# Fitting a minibinder to a bacterial four helix bundle protein

A phenylalanine is the lone aromatic residue in the binding site on this target, a bacterial four helix bundle protein. Around it lie nonpolar helix surfaces and polar, partly charged loops. Every structure and binding effect described here is a computed prediction, with no measurement behind it.

The target sequence: MVNINRKSRSFRDLDVWRKSIDLVKEIYQITGKFPPSEIYGLTNQIRRAAVSIPSNIAEGQGRNSAKEFRQFLGIALGSVAEIETQLIIAQEIGYLSNEKFDFLIISLDTIRKMIKSLAKALK

The starting binder, 68 residues long: SEEESEELYEEKREEVIEEAREAGLDQDQIDWYAAMLKIDYIQNGGNQEVFVEKYEEIIEEIRELAAQ

This is the structural model for those sequences.
């Protein structure tokens, strides 16, 4: 089969990277419904943290070093925690329905578990 | 079976490590390729055909480095 797989070490082939891109899409869609007054506040903060997850996974993979990859995965985990806090805030102040909150938290928890599993495999 | 998949993984892991050593790669590079094989094994969920394809890609990359 022609071009079925690029090299397996491409960050695009990592399940956690793909899932984190999906999370970024959901975050942009949901925060697009936040009040316009939040454009430079909570909306910007959540989106920045969301983009940080796949960015750090990709950068870590590209270092071609298990030790460095683990370091970047740690940074990505920090962004997961930041997003979780920001989603809780959004829910508490009424920007985010309980249903959408639960959906995003499940997605975020999946990504957290995948990052931890990946980091363990690198030890 | 799951047991067969683990045996295949362990076999290929040893082959990756040996190939990297024979290529003159340092321990950090050996650790990296061994980790990449483990990640491929975890992600493929026991699909041995896909796993072997990923193993072959790793071996090819090691050999390309040795040829430089």

The binder's second helix supplies most of the starting interface through W32, A35, M36, K38, I39 and Q43. From its third helix, K54 and E64 form salt bridges with target D13 and K7, respectively. Each trial makes substitutions in the working design, the best binder so far, and is compared with it.

## 1. I39V + Q43N

What happens when I39V + Q43N shortens two interface side chains? Predicted affinity falls. Binder I39 originally rests against target L118, while Q43 lies against target L14 and D15 and hydrogen bonds to the backbone of D13 and D15. The variant has no reliable placement on the target. Both substitutions preserve chemical character, so lost reach is a plausible cause.

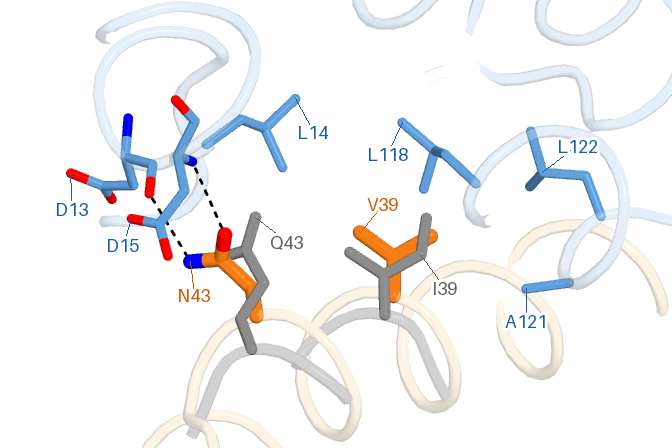
I39V + Q43N near target D13, L14, D15 and L118, with old side chains gray, new ones orange and target residues blue. Dashes in these pictures mark polar contacts in a single prediction; the text counts only contacts that most of the models share.

## 2. E57K

Does reversing a charge on the third helix with E57K matter? Predicted affinity stays about the same. The glutamate only grazes target K7 and R9, and the lysine makes no lasting contact. Neither seems engaged enough for its charge to count, and the substitution is not kept.

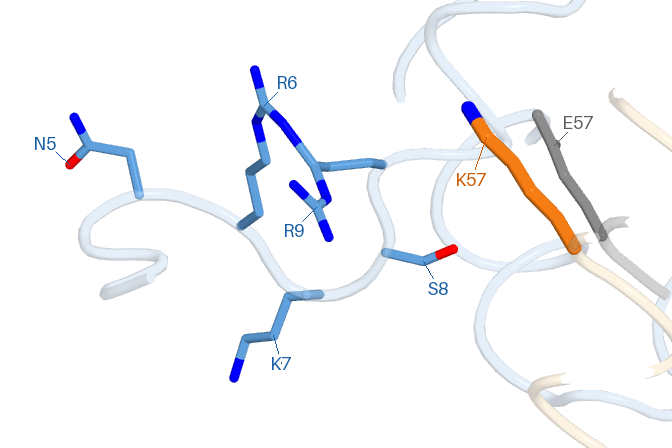
E57K beside target K7, S8 and R9.

## 3. A35W + I58E

How does the binder respond to the added bulk and charge of A35W + I58E? Its predicted affinity decreases sharply. Binder A35 sits against target L122, and I58 brushes target R9; afterward, no dependable binding arrangement emerges. Tryptophan may overfill the space, or glutamate may disturb packing between the binder's helices.

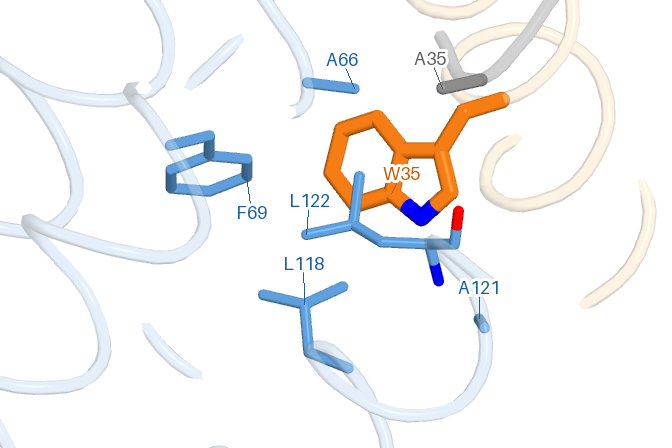
A35W among target A66, F69, L118, A121 and L122.

## 4. I39K + E57D

What does I39K + E57D do? It brings a large fall in predicted affinity, and the bound position becomes uncertain. Lysine puts a charge where isoleucine meets nonpolar target L118, and burying an unpaired charge is generally costly. That seems a likelier cause than shortening the peripheral binder E57, though the two are not separated.

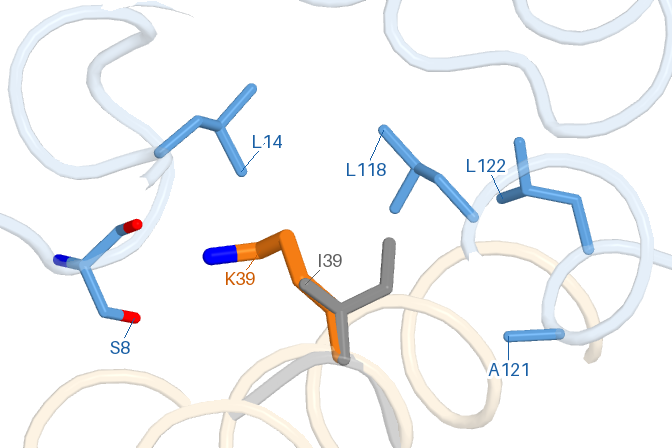
I39K laid onto the earlier design's pose, near target L14, L118 and L122.

## 5. K38L + Q43R

What if K38L + Q43R moves a positive charge along the second helix? Predicted affinity falls steeply. Binder K38 had leaned on target A121, and Q43 had bonded to the target backbone at D13 and D15. With no trustworthy model of the new complex, the loss could reflect either site or both.

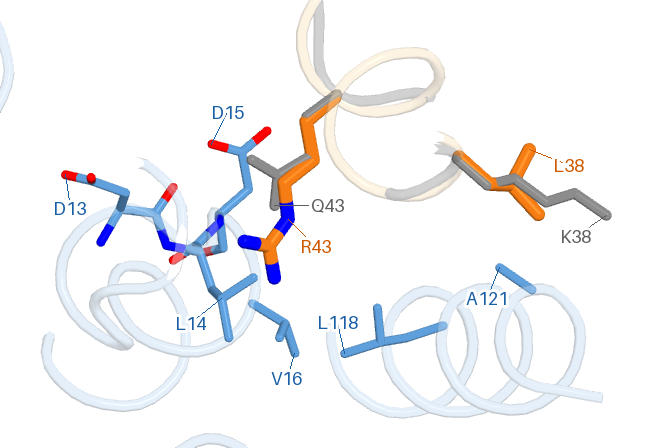
K38L + Q43R overlaid on the earlier pose, with target D13, D15 and A121.

## 6. W32N + I39Y

How does W32N + I39Y fare, removing one aromatic side chain and adding another? Predicted affinity decreases. Binder W32 spreads across target Q61, N64, S65, A66 and F69, a surface that small, polar asparagine probably cannot cover. Tyrosine may also crowd target L118, but the variant cannot be placed well enough to tell.

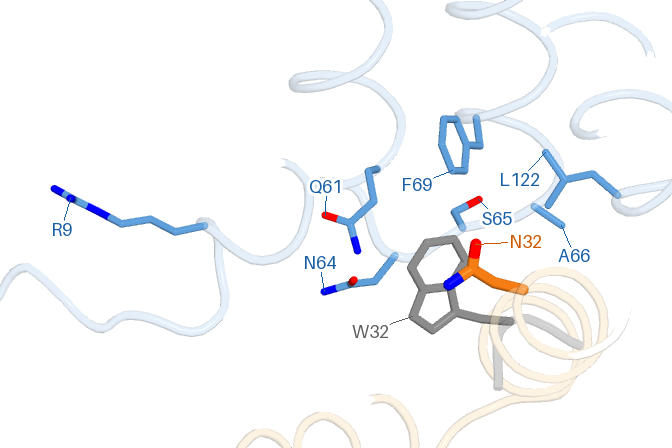
W32N facing target Q61, N64, S65, A66 and F69.

## 7. I42L + Q43K

What follows from changing neighbors with I42L + Q43K? A large decrease in predicted affinity follows, leaving no well-defined complex. Binder I42 only skims target S117 and A121, so suspicion rests more on position 43. Lysine lacks glutamine's amide, which can both donate and accept hydrogen bonds at the target backbone.

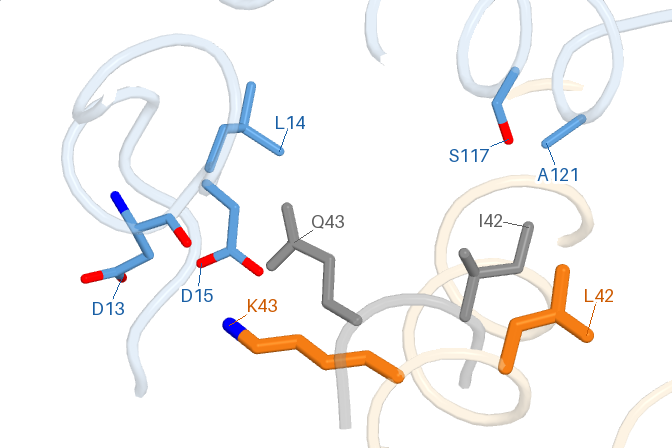
I42L + Q43K near target D13, D15, S117 and A121.

## 8. I39W + E64D

Where does I39W + E64D take predicted affinity? It falls far below that of the working design. Tryptophan may be too large for isoleucine's place against target L118, while aspartate shortens the side chain that pairs with target K7. The new contacts are unresolved, so both explanations remain tentative.

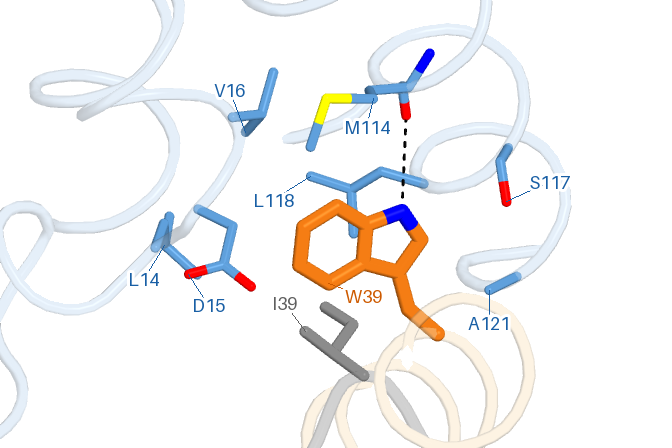
I39W beside target L14, M114, S117, L118 and A121.

## 9. W32T + Q43K

What about W32T + Q43K, well apart on the second helix? Predicted affinity decreases greatly, and the binder finds no convincing position. The pair removes both the ring against target F69 and the amide bonded to target D13 and D15, plausibly loosening both ends of the contact.

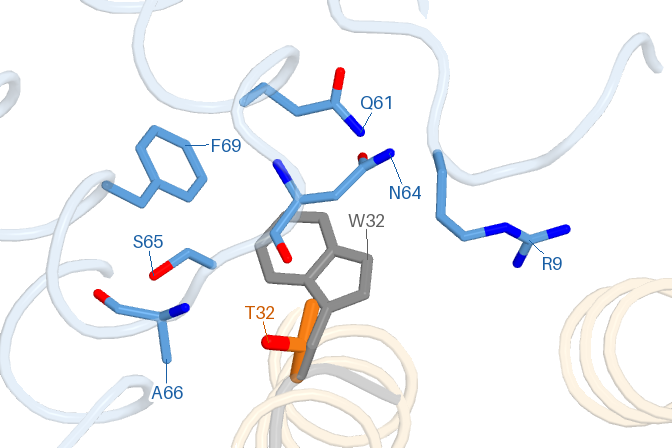
W32T superimposed on the earlier pose, near target Q61, N64 and F69.

## 10. I39L + E53A

Does I39L + E53A make a difference? Yes, predicted affinity falls sharply. Binder E53 has no stable target contact, and leucine merely rearranges the atoms that meet target L118, yet the variant has no reliable fit. The contacts do not explain so large a loss. Branching at position 39 may matter, or E53 may support the binder's own structure.

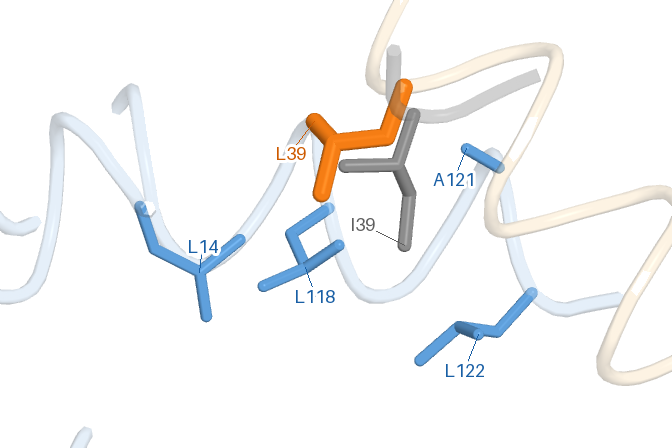
I39L among target L14, L118, A121 and L122.

## 11. M36W

What does M36W do on its own? Predicted affinity decreases. The binder's flexible methionine lies along target R9, whereas the tryptophan variant cannot be positioned with confidence. A broad, rigid ring may adapt less well to this spot in the middle of the interface.

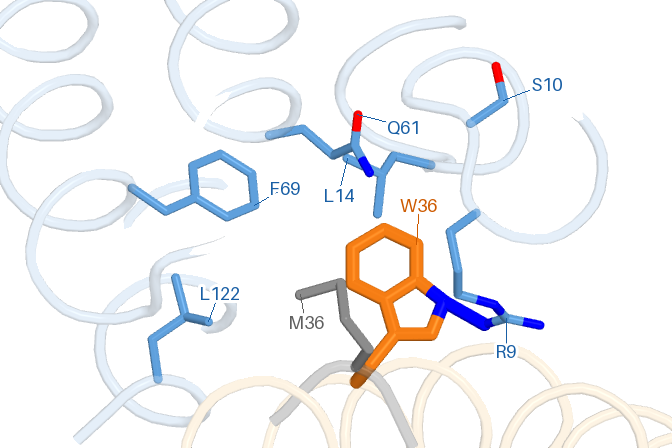
M36W near target R9, L14, Q61 and F69.

## 12. Q43R

How does Q43R behave alone? Predicted affinity falls steeply, with no credible bound arrangement remaining. Arginine might seem a natural partner for target D13 and D15, but glutamine's hydrogen bonds go to their backbone. Together with the asparagine and lysine variants, this suggests that the site favors an amide at a particular reach.

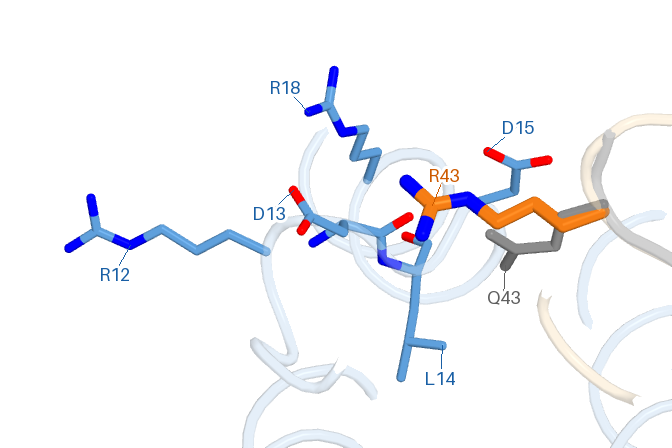
Q43R laid onto the earlier pose, beside target R12, D13, L14, D15 and R18.

## 13. K38P

What is the effect of K38P? There is a large decrease in predicted affinity. The lysine touches target A121, while the proline variant has no settled placement. Proline lacks the backbone hydrogen that helical bonding needs, so it probably distorts the binder's main contact helix.

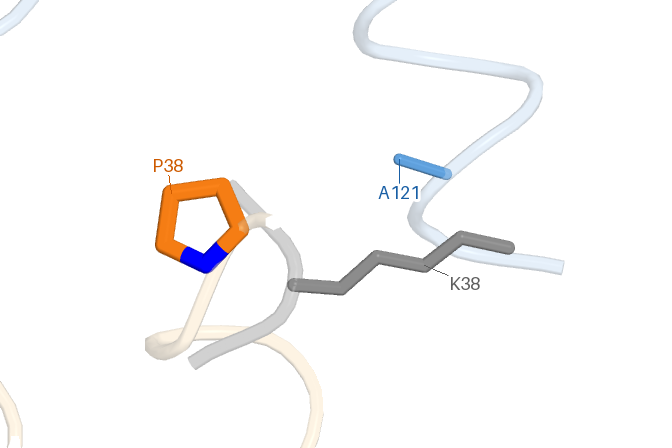
K38P overlaid on the earlier pose, next to target A121.

## 14. M36T + I58Y

What happens when M36T + I58Y alters the second and third helices together? Predicted affinity falls. Binder M36 and, more faintly, I58 touch target R9, but neither replacement keeps a steady target contact. The binder shifts, and its E64 loses the salt bridge to target K7, suggesting a looser hold on that loop. The starting sequence is still the working design.

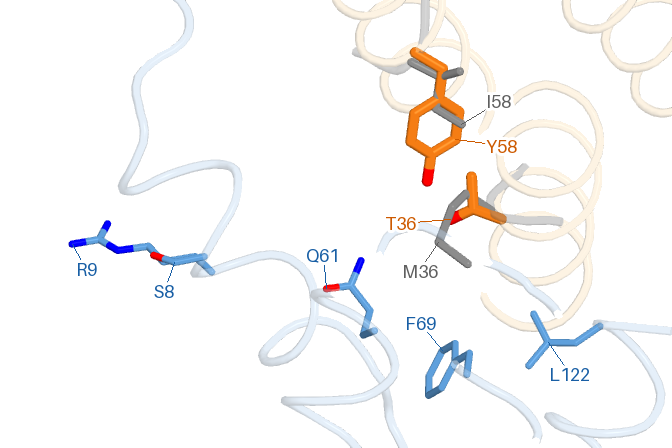
M36T + I58Y with target S8, R9, Q61 and F69.

## 15. A35G

What comes of removing a methyl group with A35G? Predicted affinity rises sharply, and this variant becomes the working design.

Alanine presses against target L122, whereas glycine only brushes A121 and L122. The new contacts appear elsewhere: binder D28 now rests on target S65 and hydrogen bonds to it and to the backbone of A66. Meanwhile, the salt bridge from binder E64 to target K7 disappears. Glycine usually costs a helix some stability, but here the extra clearance may let the helix settle so that D28 reaches its partners.

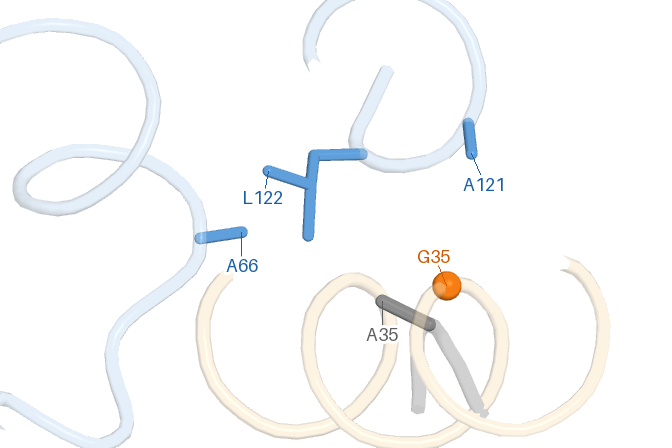
A35G near target A66, A121 and L122.

## 16. G35Y + I58D

How does this working design take G35Y + I58D? Predicted affinity decreases greatly, so G35 and I58 stay. Before the change, binder G35 lies close to target A121 and L122, and I58 rests on target R9; afterward, the complex is poorly defined. As in trial 3, a large ring at 35 accompanies an acid at 58. Crowding would fit the glycine result, but the acid's share is unknown.

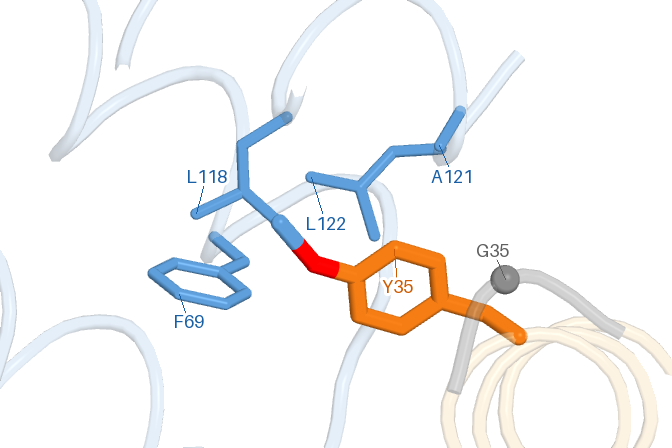
G35Y among target F69, L118, A121 and L122.

## 17. W32F + E57L

What does W32F + E57L bring? Predicted affinity increases greatly, and both substitutions join the working design.

Phenylalanine keeps tryptophan's contacts with target Q61, N64, S65, A66 and F69, giving up L122. Binder E57 had no lasting contact, but leucine lies along target K7, S8 and R9, perhaps exploiting the nonpolar stems of the long side chains. Target R9 also changes partners, gaining a salt bridge with binder E61 while losing one with D40 and its contact with M36. Binder D28 adds a hydrogen bond between its backbone and that of target A66, and binder I39 now meets target A121. Neither substitution is tried alone, so the gain belongs to the pair.

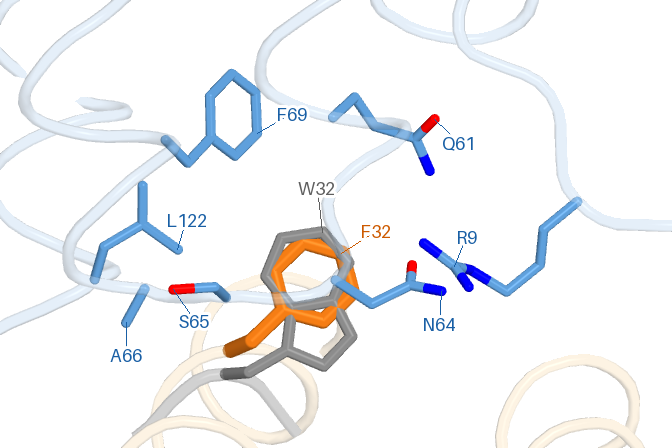
W32F facing target Q61, N64, S65, A66, F69 and L122.

## The resulting design

The best design carries W32F + A35G + E57L. Its predicted affinity is far above that of the start, and its interface is modelled with confidence.

Its sequence: SEEESEELYEEKREEVIEEAREAGLDQDQIDFYAGMLKIDYIQNGGNQEVFVEKYELIIEEIRELAAQ

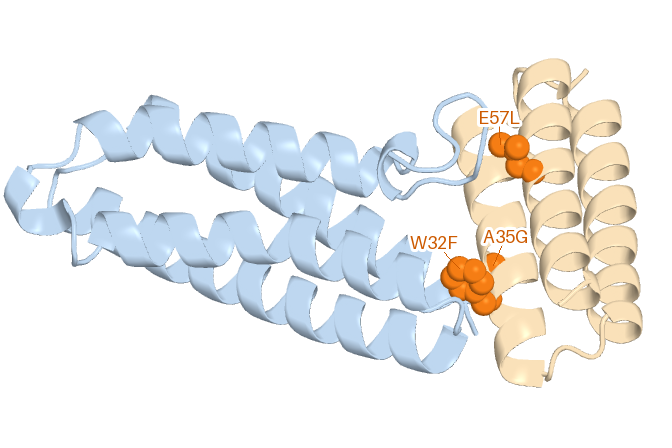
The whole final complex, with the target pale blue, the binder pale orange and side chains that differ from the start as orange spheres.

## What this target wants from a binder

The predictions favor a closely fitting second helix with polar contacts flanking a nonpolar middle. On one side, binder D28 hydrogen bonds to target S65 and the backbone of A66 and K67. On the other, binder Q43 offers its amide to the backbone of target D13 and D15. Between them, the favored binder has an aromatic ring at 32 and a flexible methionine at 36 against target F69, glycine at 35, and isoleucine at 39 against target L118 and A121. Binder K38 also rests on that alanine.

On the third helix, the favored arrangement lays leucine 57 along the target loop from K7 to R9, with binder K54 and E61 forming salt bridges to target D13 and R9, respectively.

Single substitutions argue against tryptophan at 36, proline at 38 and arginine at 43. Paired ones suggest, less directly, avoiding small polar residues at 32, large rings at 35, acids at 58 and replacements for I39. Overall, the predictions favor close shape matching and well-placed hydrogen bonds over simply adding bulk or positive charge.